The target is small ribosomal subunit protein bS18 from the Microgenomates group.

Target sequence: MEEVKTRSKKFCHFCKTRTEPRYFDMQSLRRHLSDRGRIVPKMRTGTCAKHQRIVGREIKRARHLAILPFTIRI

Starting nanobody binder, numbered sequentially along the chain: QVQLQESGGGLEQPGGSLRLSCATSGVSSGLLAVGWYRQAPGKQRELVATFLIKEGPEYADFVEGRFTISRDNAKNTVYLQMNGLRPEDTAVYYCHALLRSRYSPEPDHYWGQGTQVTVSS

Predicted starting complex, target first:
């Protein structure tokens, strides 16, 4: 049986502000990278599934252009 | 050393035009992008437009075709032509340059001092 839960839920920033992730907006995209440059999960940022897919695509493009980092390997 | 100097700000009426200039110096290699951010009182600094060396110009959605970024390599200068100005465009406009870092996988950010744009009736 699935239980009904009431709990706080983060809102997707892009839905709330009616904006889209863009590869050239490195300040916006940087919030979706960890300190080591890994793409953070949508649950940590509250990003919806649609926008999380776009974030991933735009980050990969930004990495290719060297305007965002790749993951730091330790 | 990398230096960015803005000019061209001022007071304008709604619907008017301004052209911002950013002269760059000290950049020999590794330039990734040069562009414009703005910051209004009490708001976060936001991207307006950027000229990506490999991809060309890109604009924030709020620009809605009113601004044009261009680059004159002979003068090491980037311009922002601002048409159809609105009161909401009132802010300090900062030139921003993005360069490859030799010390970090993160690119280096350089900022100008800013130029004030005021749009009021």
């Amino acid at each position: 049986m699935e239980e009904v839960k009431t709990r706080s839920k983060k809102f997707c920033h892009f839905c709330k502000t009616r904006t889209e992730p863009r590869y050239f907006d490195m300040q916006s995209l940087r919030r979706h990278l960890s300190d080591r440059g890994r793409i953070v999960p949508k649950m940590r940022t509250g990003t919806c599934a649609k926008h999380q897919r776009i974030v991933g695509r735009e980050i990969k493009r930004a990495r290719h252009l060297a305007i965002l980092p790749f993951t730091i390997r330790i | 050393q990398v230096q960015l100097q803005e000019s061209g700000g001022g007071l304008e009426q709604p619907g008017g035009s301004l052209r911002l200039s950013c002269a760059t110096s000290g950049v020999s290699s590794g330039l990734l992008a040069v562009g414009w951010y703005r910051q209004a009182p009490g708001k976060q600094r936001e991207l307006v437009a950027t000229f990506l060396i490999k991809e060309g110009p890109e604009y924030a959605d709020f620009v809605e075709g009113r601004f044009t970024i261009s680059r004159d390599n002979a003068k090491n200068t980037v311009y922002l032509q601002m048409n159809g100005l609105r009161p909401e465009d009132t802010a300090v406009y900062y030139c921003h340059a993005l360069l490859r870092s030799r010390y970090s996988p993160e690119p280096d950010h350089y900022w100008g001092q800013g130029t004030q744009v005021t749009v009021s009736s």

All structures and binding outcomes here are computed predictions, and none is an experimental measurement.

The P105S+H109E form of the binder is predicted to grip the target more tightly than the starting design, the initial reference. In the binder's CDR3 loop, P105 rests on target I72, whereas serine lies against target P69 and hydrogen-bonds to the F70 backbone, using a donor that proline lacks. Binder E109 meets target M26 more fully than histidine does and hydrogen-bonds to Q27. Either change may help, and this mutant becomes the reference.

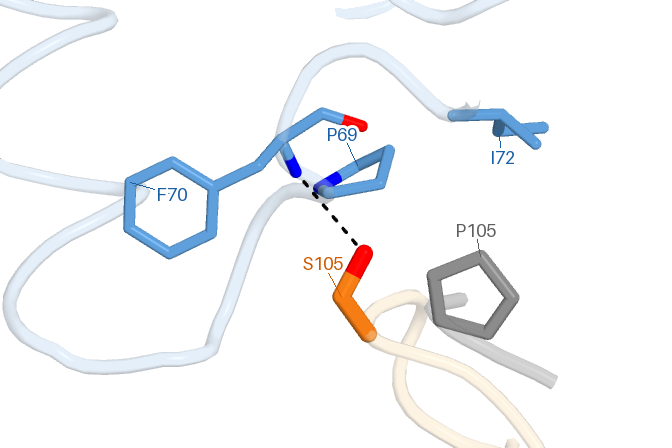
P105S is shown with target P69, F70 and I72, with the old side chain gray, the new one orange and target residues blue. Here and below, any dashes link polar atoms that lie close in one sampled model; the text follows the consensus of the predictions, so the two can differ.

The E55F+E109V mutant should bind much less avidly than the reference. Binder E55, in CDR2, forms a salt bridge with target R61, and binder E109 bonds to target Q27. Neither hydrophobic replacement can make such bonds, a plausible cause, although the mutant cannot be placed reliably on the target.

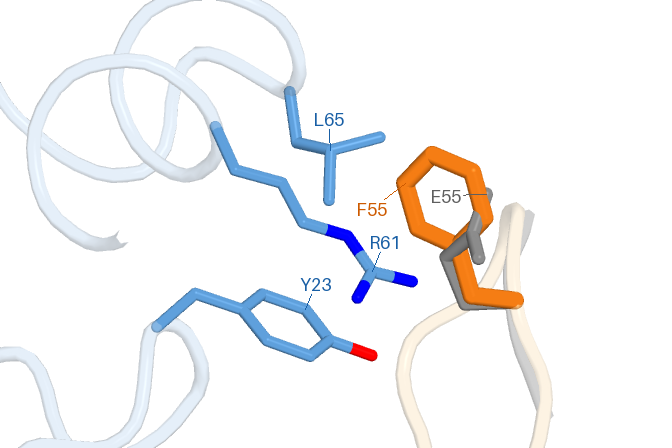
E55F is overlaid on the reference pose beside target Y23, R61 and L65.

T50I+E106W, when placed in the reference, shifts predicted binding very unfavorably. Binder position 50 still touches target F24. The tryptophan trades a salt bridge with target R30 for packing against M26, L29, R30, L33 and L68, while binder E55 loses its own bridge. The added packing apparently fails to repay the disturbance.

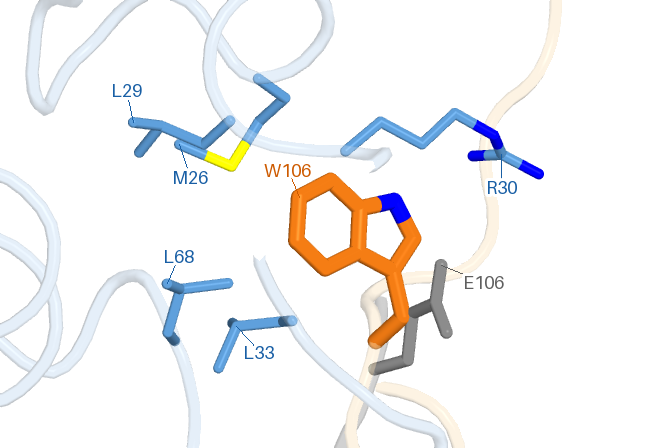
E106W is shown among target M26, L29, R30, L33 and L68, with the old binder overlaid on the new pose.

Swapping in L98P+S105P is expected to leave a weaker binder. In CDR3, L98 spans target M26 and I67, but proline reaches only M26. Restoring proline at binder position 105 also removes the bond to the target F70 backbone. Both losses could contribute.

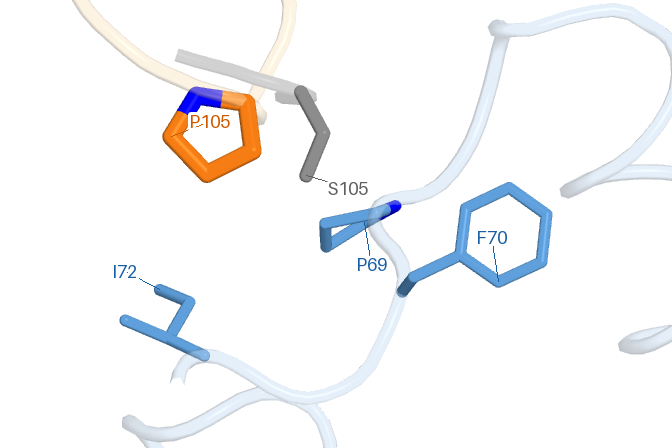
S105P is shown beside target P69, F70 and I72.

K54R+E58K probably leaves the binder holding the target more tightly, as modelled. In CDR2, R54 settles against target L65, where lysine has no steady contact. Binder K58 keeps the hydrogen bond to target Y23 and the contact with F24, so neither requires a negative charge. Binder framework residue Y37 also gains bonds to target D25 and the Q27 backbone. This mutant becomes the reference.

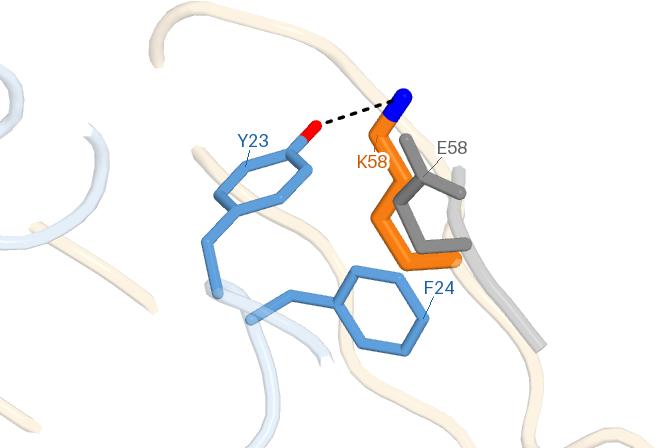
E58K is shown with target Y23 and F24.

The L52V+E106Q mutant looks, in prediction, like a much worse binder than the reference. Binder L52 lies against target Y23 and F24, while the shorter valine only grazes F24 and I67. Neutral glutamine gives up the salt bridge to target R30, and although binder E109 takes it over, binder S105 loses its bond to the target backbone.

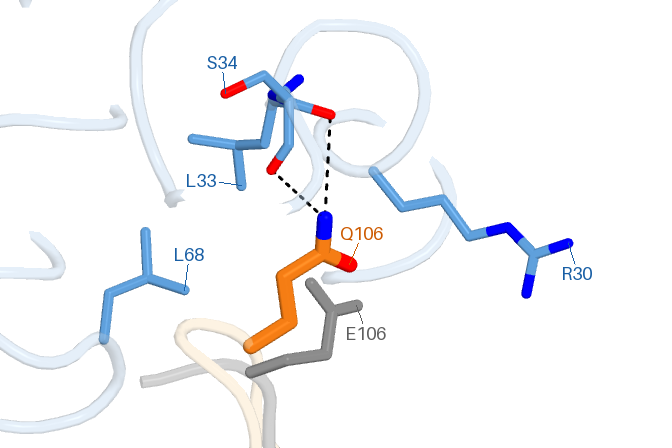
E106Q is shown near target R30, L33, S34 and L68, with the old binder overlaid on the new pose.

The Y59F+S105A form is predicted to grip the target less tightly. Binder position 59 hardly reaches target F24 with either ring. Alanine lacks the serine hydroxyl, and the bond to the target F70 backbone disappears, which makes S105A the likelier cause, though it is not tested alone.

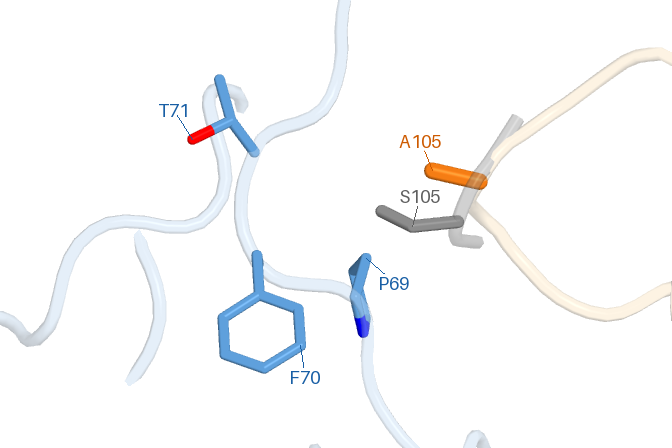
S105A is shown beside target P69, F70 and T71.

The L52F+E106K mutant should bind far less avidly than the reference. The phenylalanine contacts target F24 and I67 instead of Y23 and F24. The lysine, now like-charged with target R30, pairs with target D35 instead. The binder shifts and loses several CDR2 contacts, suggesting that the new pairing comes at a cost elsewhere.

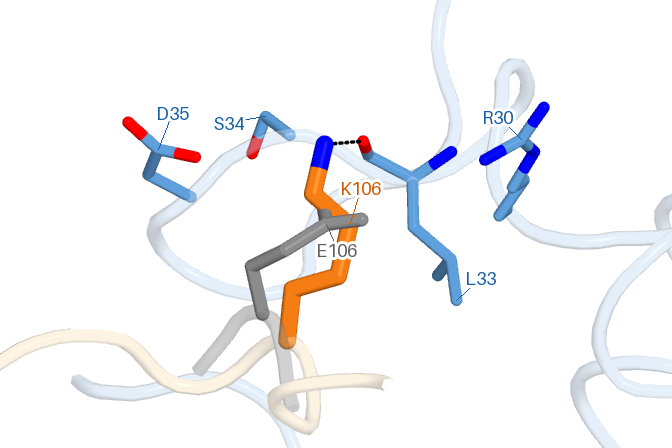
E106K is shown with target R30, L33, S34 and D35, with the old binder overlaid on the new pose.

Placed in the reference, L32F+Y59L shifts computed binding sharply for the worse. In CDR1, F32 touches target I67 as well as A66, while binder position 59 stays peripheral. Binder R54, H96 and S105 each lose a packing contact, perhaps because the bulky ring is hard to accommodate.

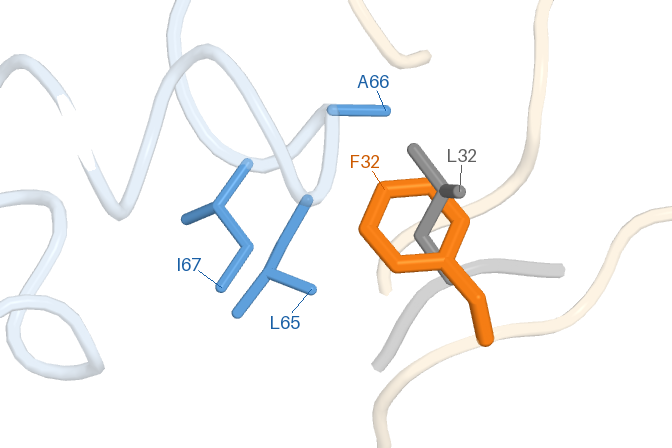
L32F is shown against target L65, A66 and I67.

Swapping in L98M+P107D is expected to leave a much weaker binder. The methionine keeps target I67 but loses M26. Binder P107 rests on target I67 and L68, a hydrophobic patch that plausibly disfavors aspartate, which finds no lasting contact. The pose shifts, and binder S105 lets go of target P69 and F70.

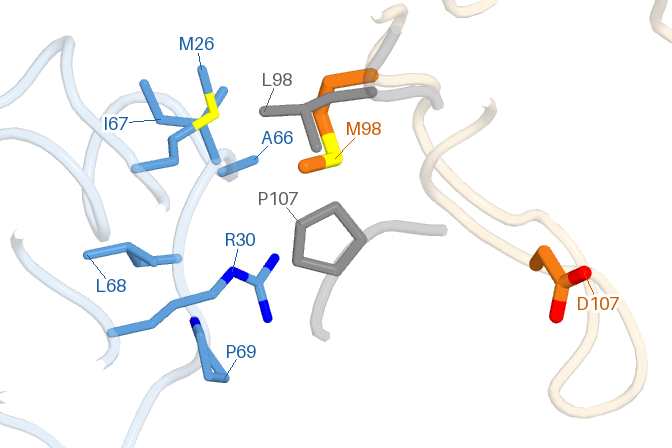
L98M+P107D is shown with target M26, R30 and A66 through P69.

L32I+K58L probably leaves the binder holding the target far less tightly, as modelled. In the reference, binder L32 touches target A66, and binder K58 makes a hydrogen bond to target Y23 that a leucine side chain cannot supply. No dependable pose emerges, so the cause remains uncertain.

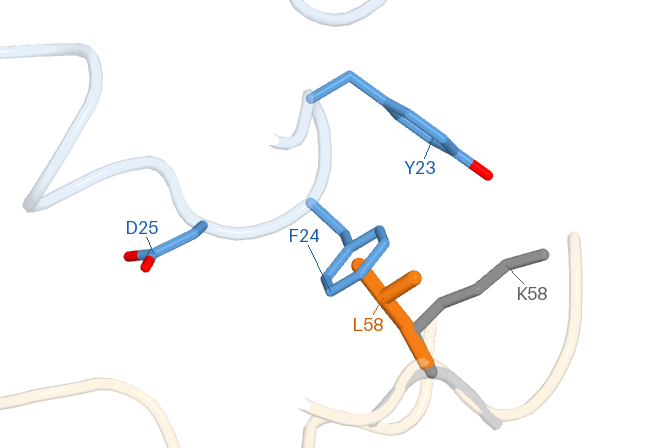
K58L is overlaid on the reference pose beside target Y23, F24 and D25.

The E106D+P107V mutant looks like a much worse binder in prediction. Aspartate keeps the charge but, being shorter, seems unable to reach target R30, which pairs with binder E109 instead. Valine retains target I67 but loses L68, covering less of the patch than proline does.

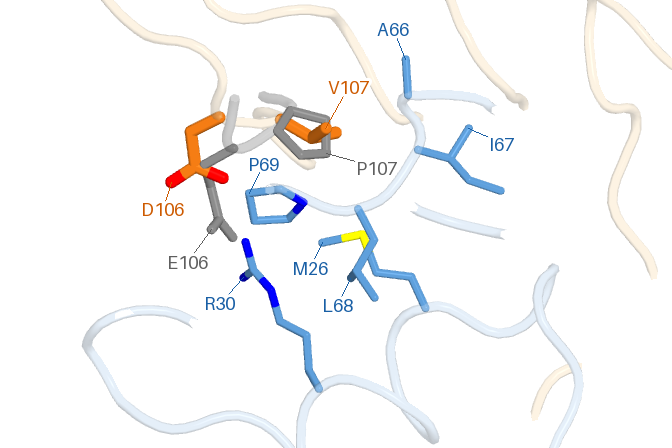
E106D+P107V is shown with target M26, R30 and A66 through P69.

The L32V+E106G form is predicted to grip the target more tightly. Valine preserves the contact with target A66, while glycine only brushes target L68 and P69. Binder E109 takes over the bridge to target R30, binder L52 gains target I67, and binder Y37 bonds to the target M26 backbone. The same transfer of the bridge occurs in poorer mutants, so it cannot alone explain the gain; smaller side chains may let the binder settle better. This mutant becomes the reference.

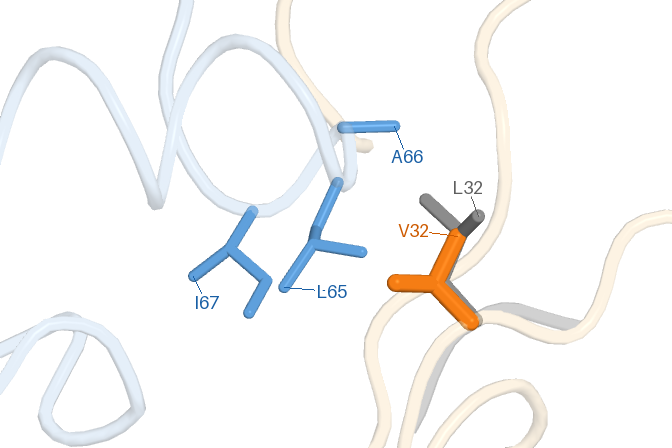
L32V is shown against target L65, A66 and I67.

The R54Y+K58F mutant should bind much less avidly than the reference. Tyrosine loses the contact with target L65, and phenylalanine lies against target R22 and F24 without bonding to Y23. The binder shifts, and its Y37 loses both bonds to the target backbone. Long, flexible polar side chains may suit these positions better than rings.

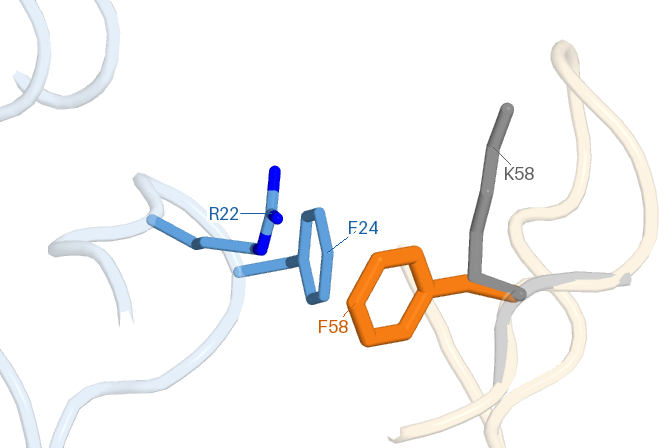
K58F is shown with target R22 and F24, with the old binder overlaid on the new pose.

G106S+P107M, when placed in the reference, shifts predicted binding very unfavorably. Serine finds no stable partner, and methionine contacts target M26 and I67 instead of I67 and L68. Binder L52 and E55 also lose their packing against target Y23. Glycine and proline may give CDR3 a shape that the replacements cannot hold.

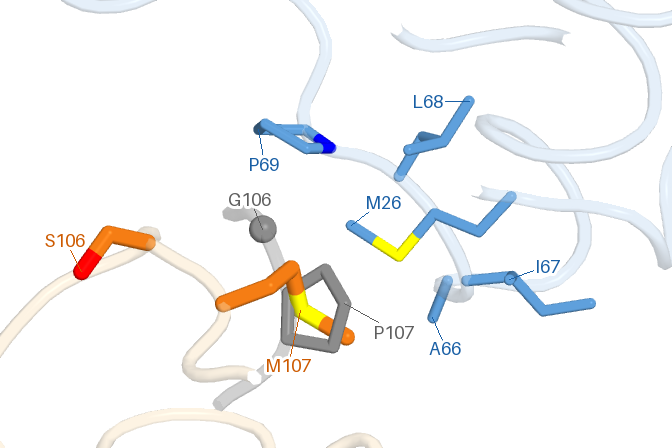
G106S+P107M is shown with target M26 and A66 through P69.

Swapping in T50L+R54T is expected to leave a weaker binder. Leucine still meets target F24, but the short threonine scarcely reaches target L65. Binder Y37 also loses its hydrogen bonds to target D25, M26 and Q27, so part of the cost may arise away from the changes.

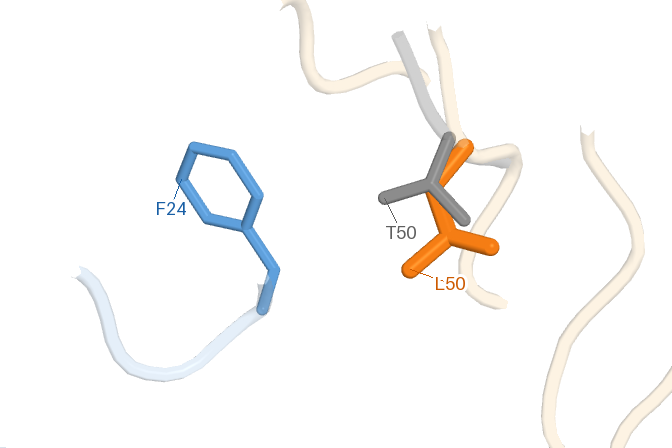
T50L is shown beside target F24.

L98P+R100K probably leaves the binder holding the target far less tightly, as modelled. Lysine preserves the contact with target A66, but proline again misses target I67. Binder S105 also parts from target F70, which suggests that proline at position 98 distorts CDR3.

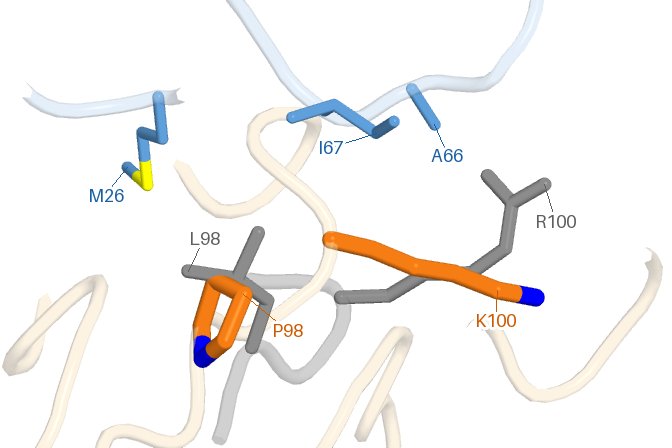
L98P+R100K is shown with target M26, A66 and I67.

The T50M+R100L mutant looks, in prediction, like neither a better nor a worse binder. Its new side chains only graze target F24 and A66, respectively, while binder Y37 and H96 gain packing against target D25 and M26, possibly in compensation. The reference is retained.

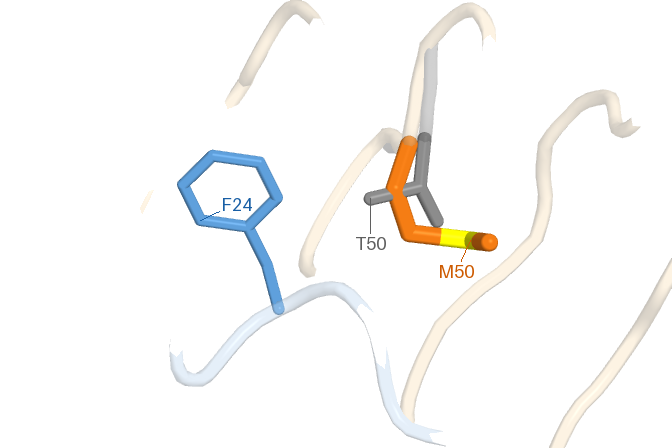
T50M is shown beside target F24.

The R54L+H96N form is predicted to grip the target much less tightly. Leucine makes only glancing contact with target L65, and asparagine loses histidine's faint contact with target Q27. These local differences hardly explain so large a drop, but binder E55 also loses its bridge to target R61, and binder L98 leaves target I67.

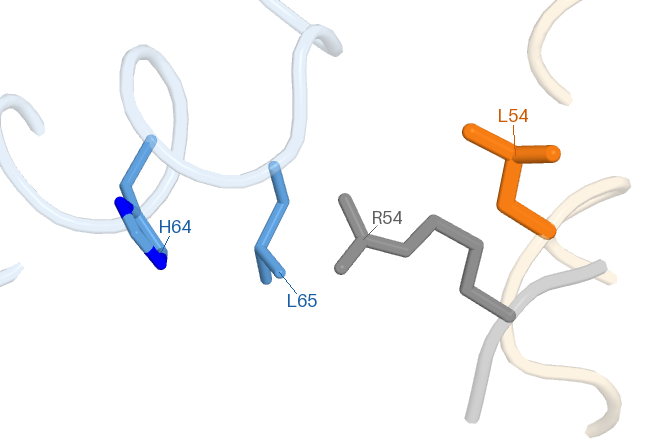
R54L is shown with target H64 and L65.

The best design is therefore the last reference, carrying L32V+K54R+E58K+P105S+E106G+H109E. It is predicted to bind far better than the starting design, with a confidently modelled interface.

Final sequence: QVQLQESGGGLEQPGGSLRLSCATSGVSSGLVAVGWYRQAPGKQRELVATFLIREGPKYADFVEGRFTISRDNAKNTVYLQMNGLRPEDTAVYYCHALLRSRYSSGPDEYWGQGTQVTVSS

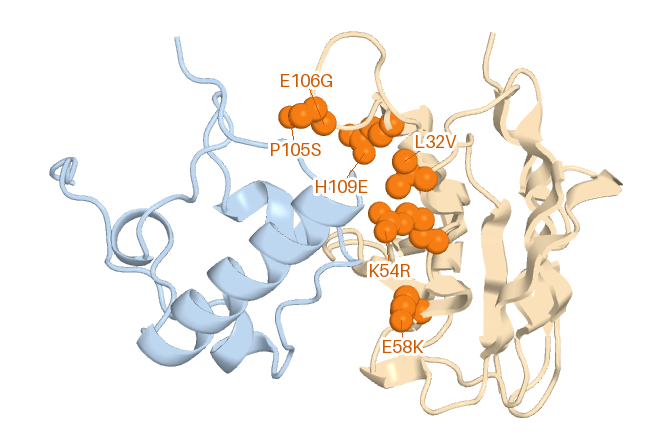
The final complex has the target in pale blue, the binder in pale orange and the side chains that differ from the start as orange spheres.

The predictions favor a binder that covers two largely hydrophobic stretches of the target, Y23 to M26 and L65 to F70, with well-fitted side chains. Binder L47, T50 and L52 cover target F24, binder L98 spans target M26 and I67, and binder P107 rests on target I67 and L68. A compact valine at binder position 32 suits target A66, and a long arginine at 54 reaches target L65.

Around this packing, the predictions favor acidic residues at binder positions 55, 61 and 109, facing target R61, R22 and R30, respectively. They also favor hydrogen bonds from binder Y37 to target D25 through Q27, from binder K58 to target Y23, and from binder S105 to the target F70 backbone. Glycine does well at binder position 106, and positions 50 and 100 allow some variation.

In the binder, the predictions disfavor proline at 98, replacing P107, removing the hydrogen-bonding side chains at 55, 58, 105 or 109, and introducing aromatic bulk at 32, 52, 54 or 106. Because every mutant carries two changes, these preferences for single positions remain inferences.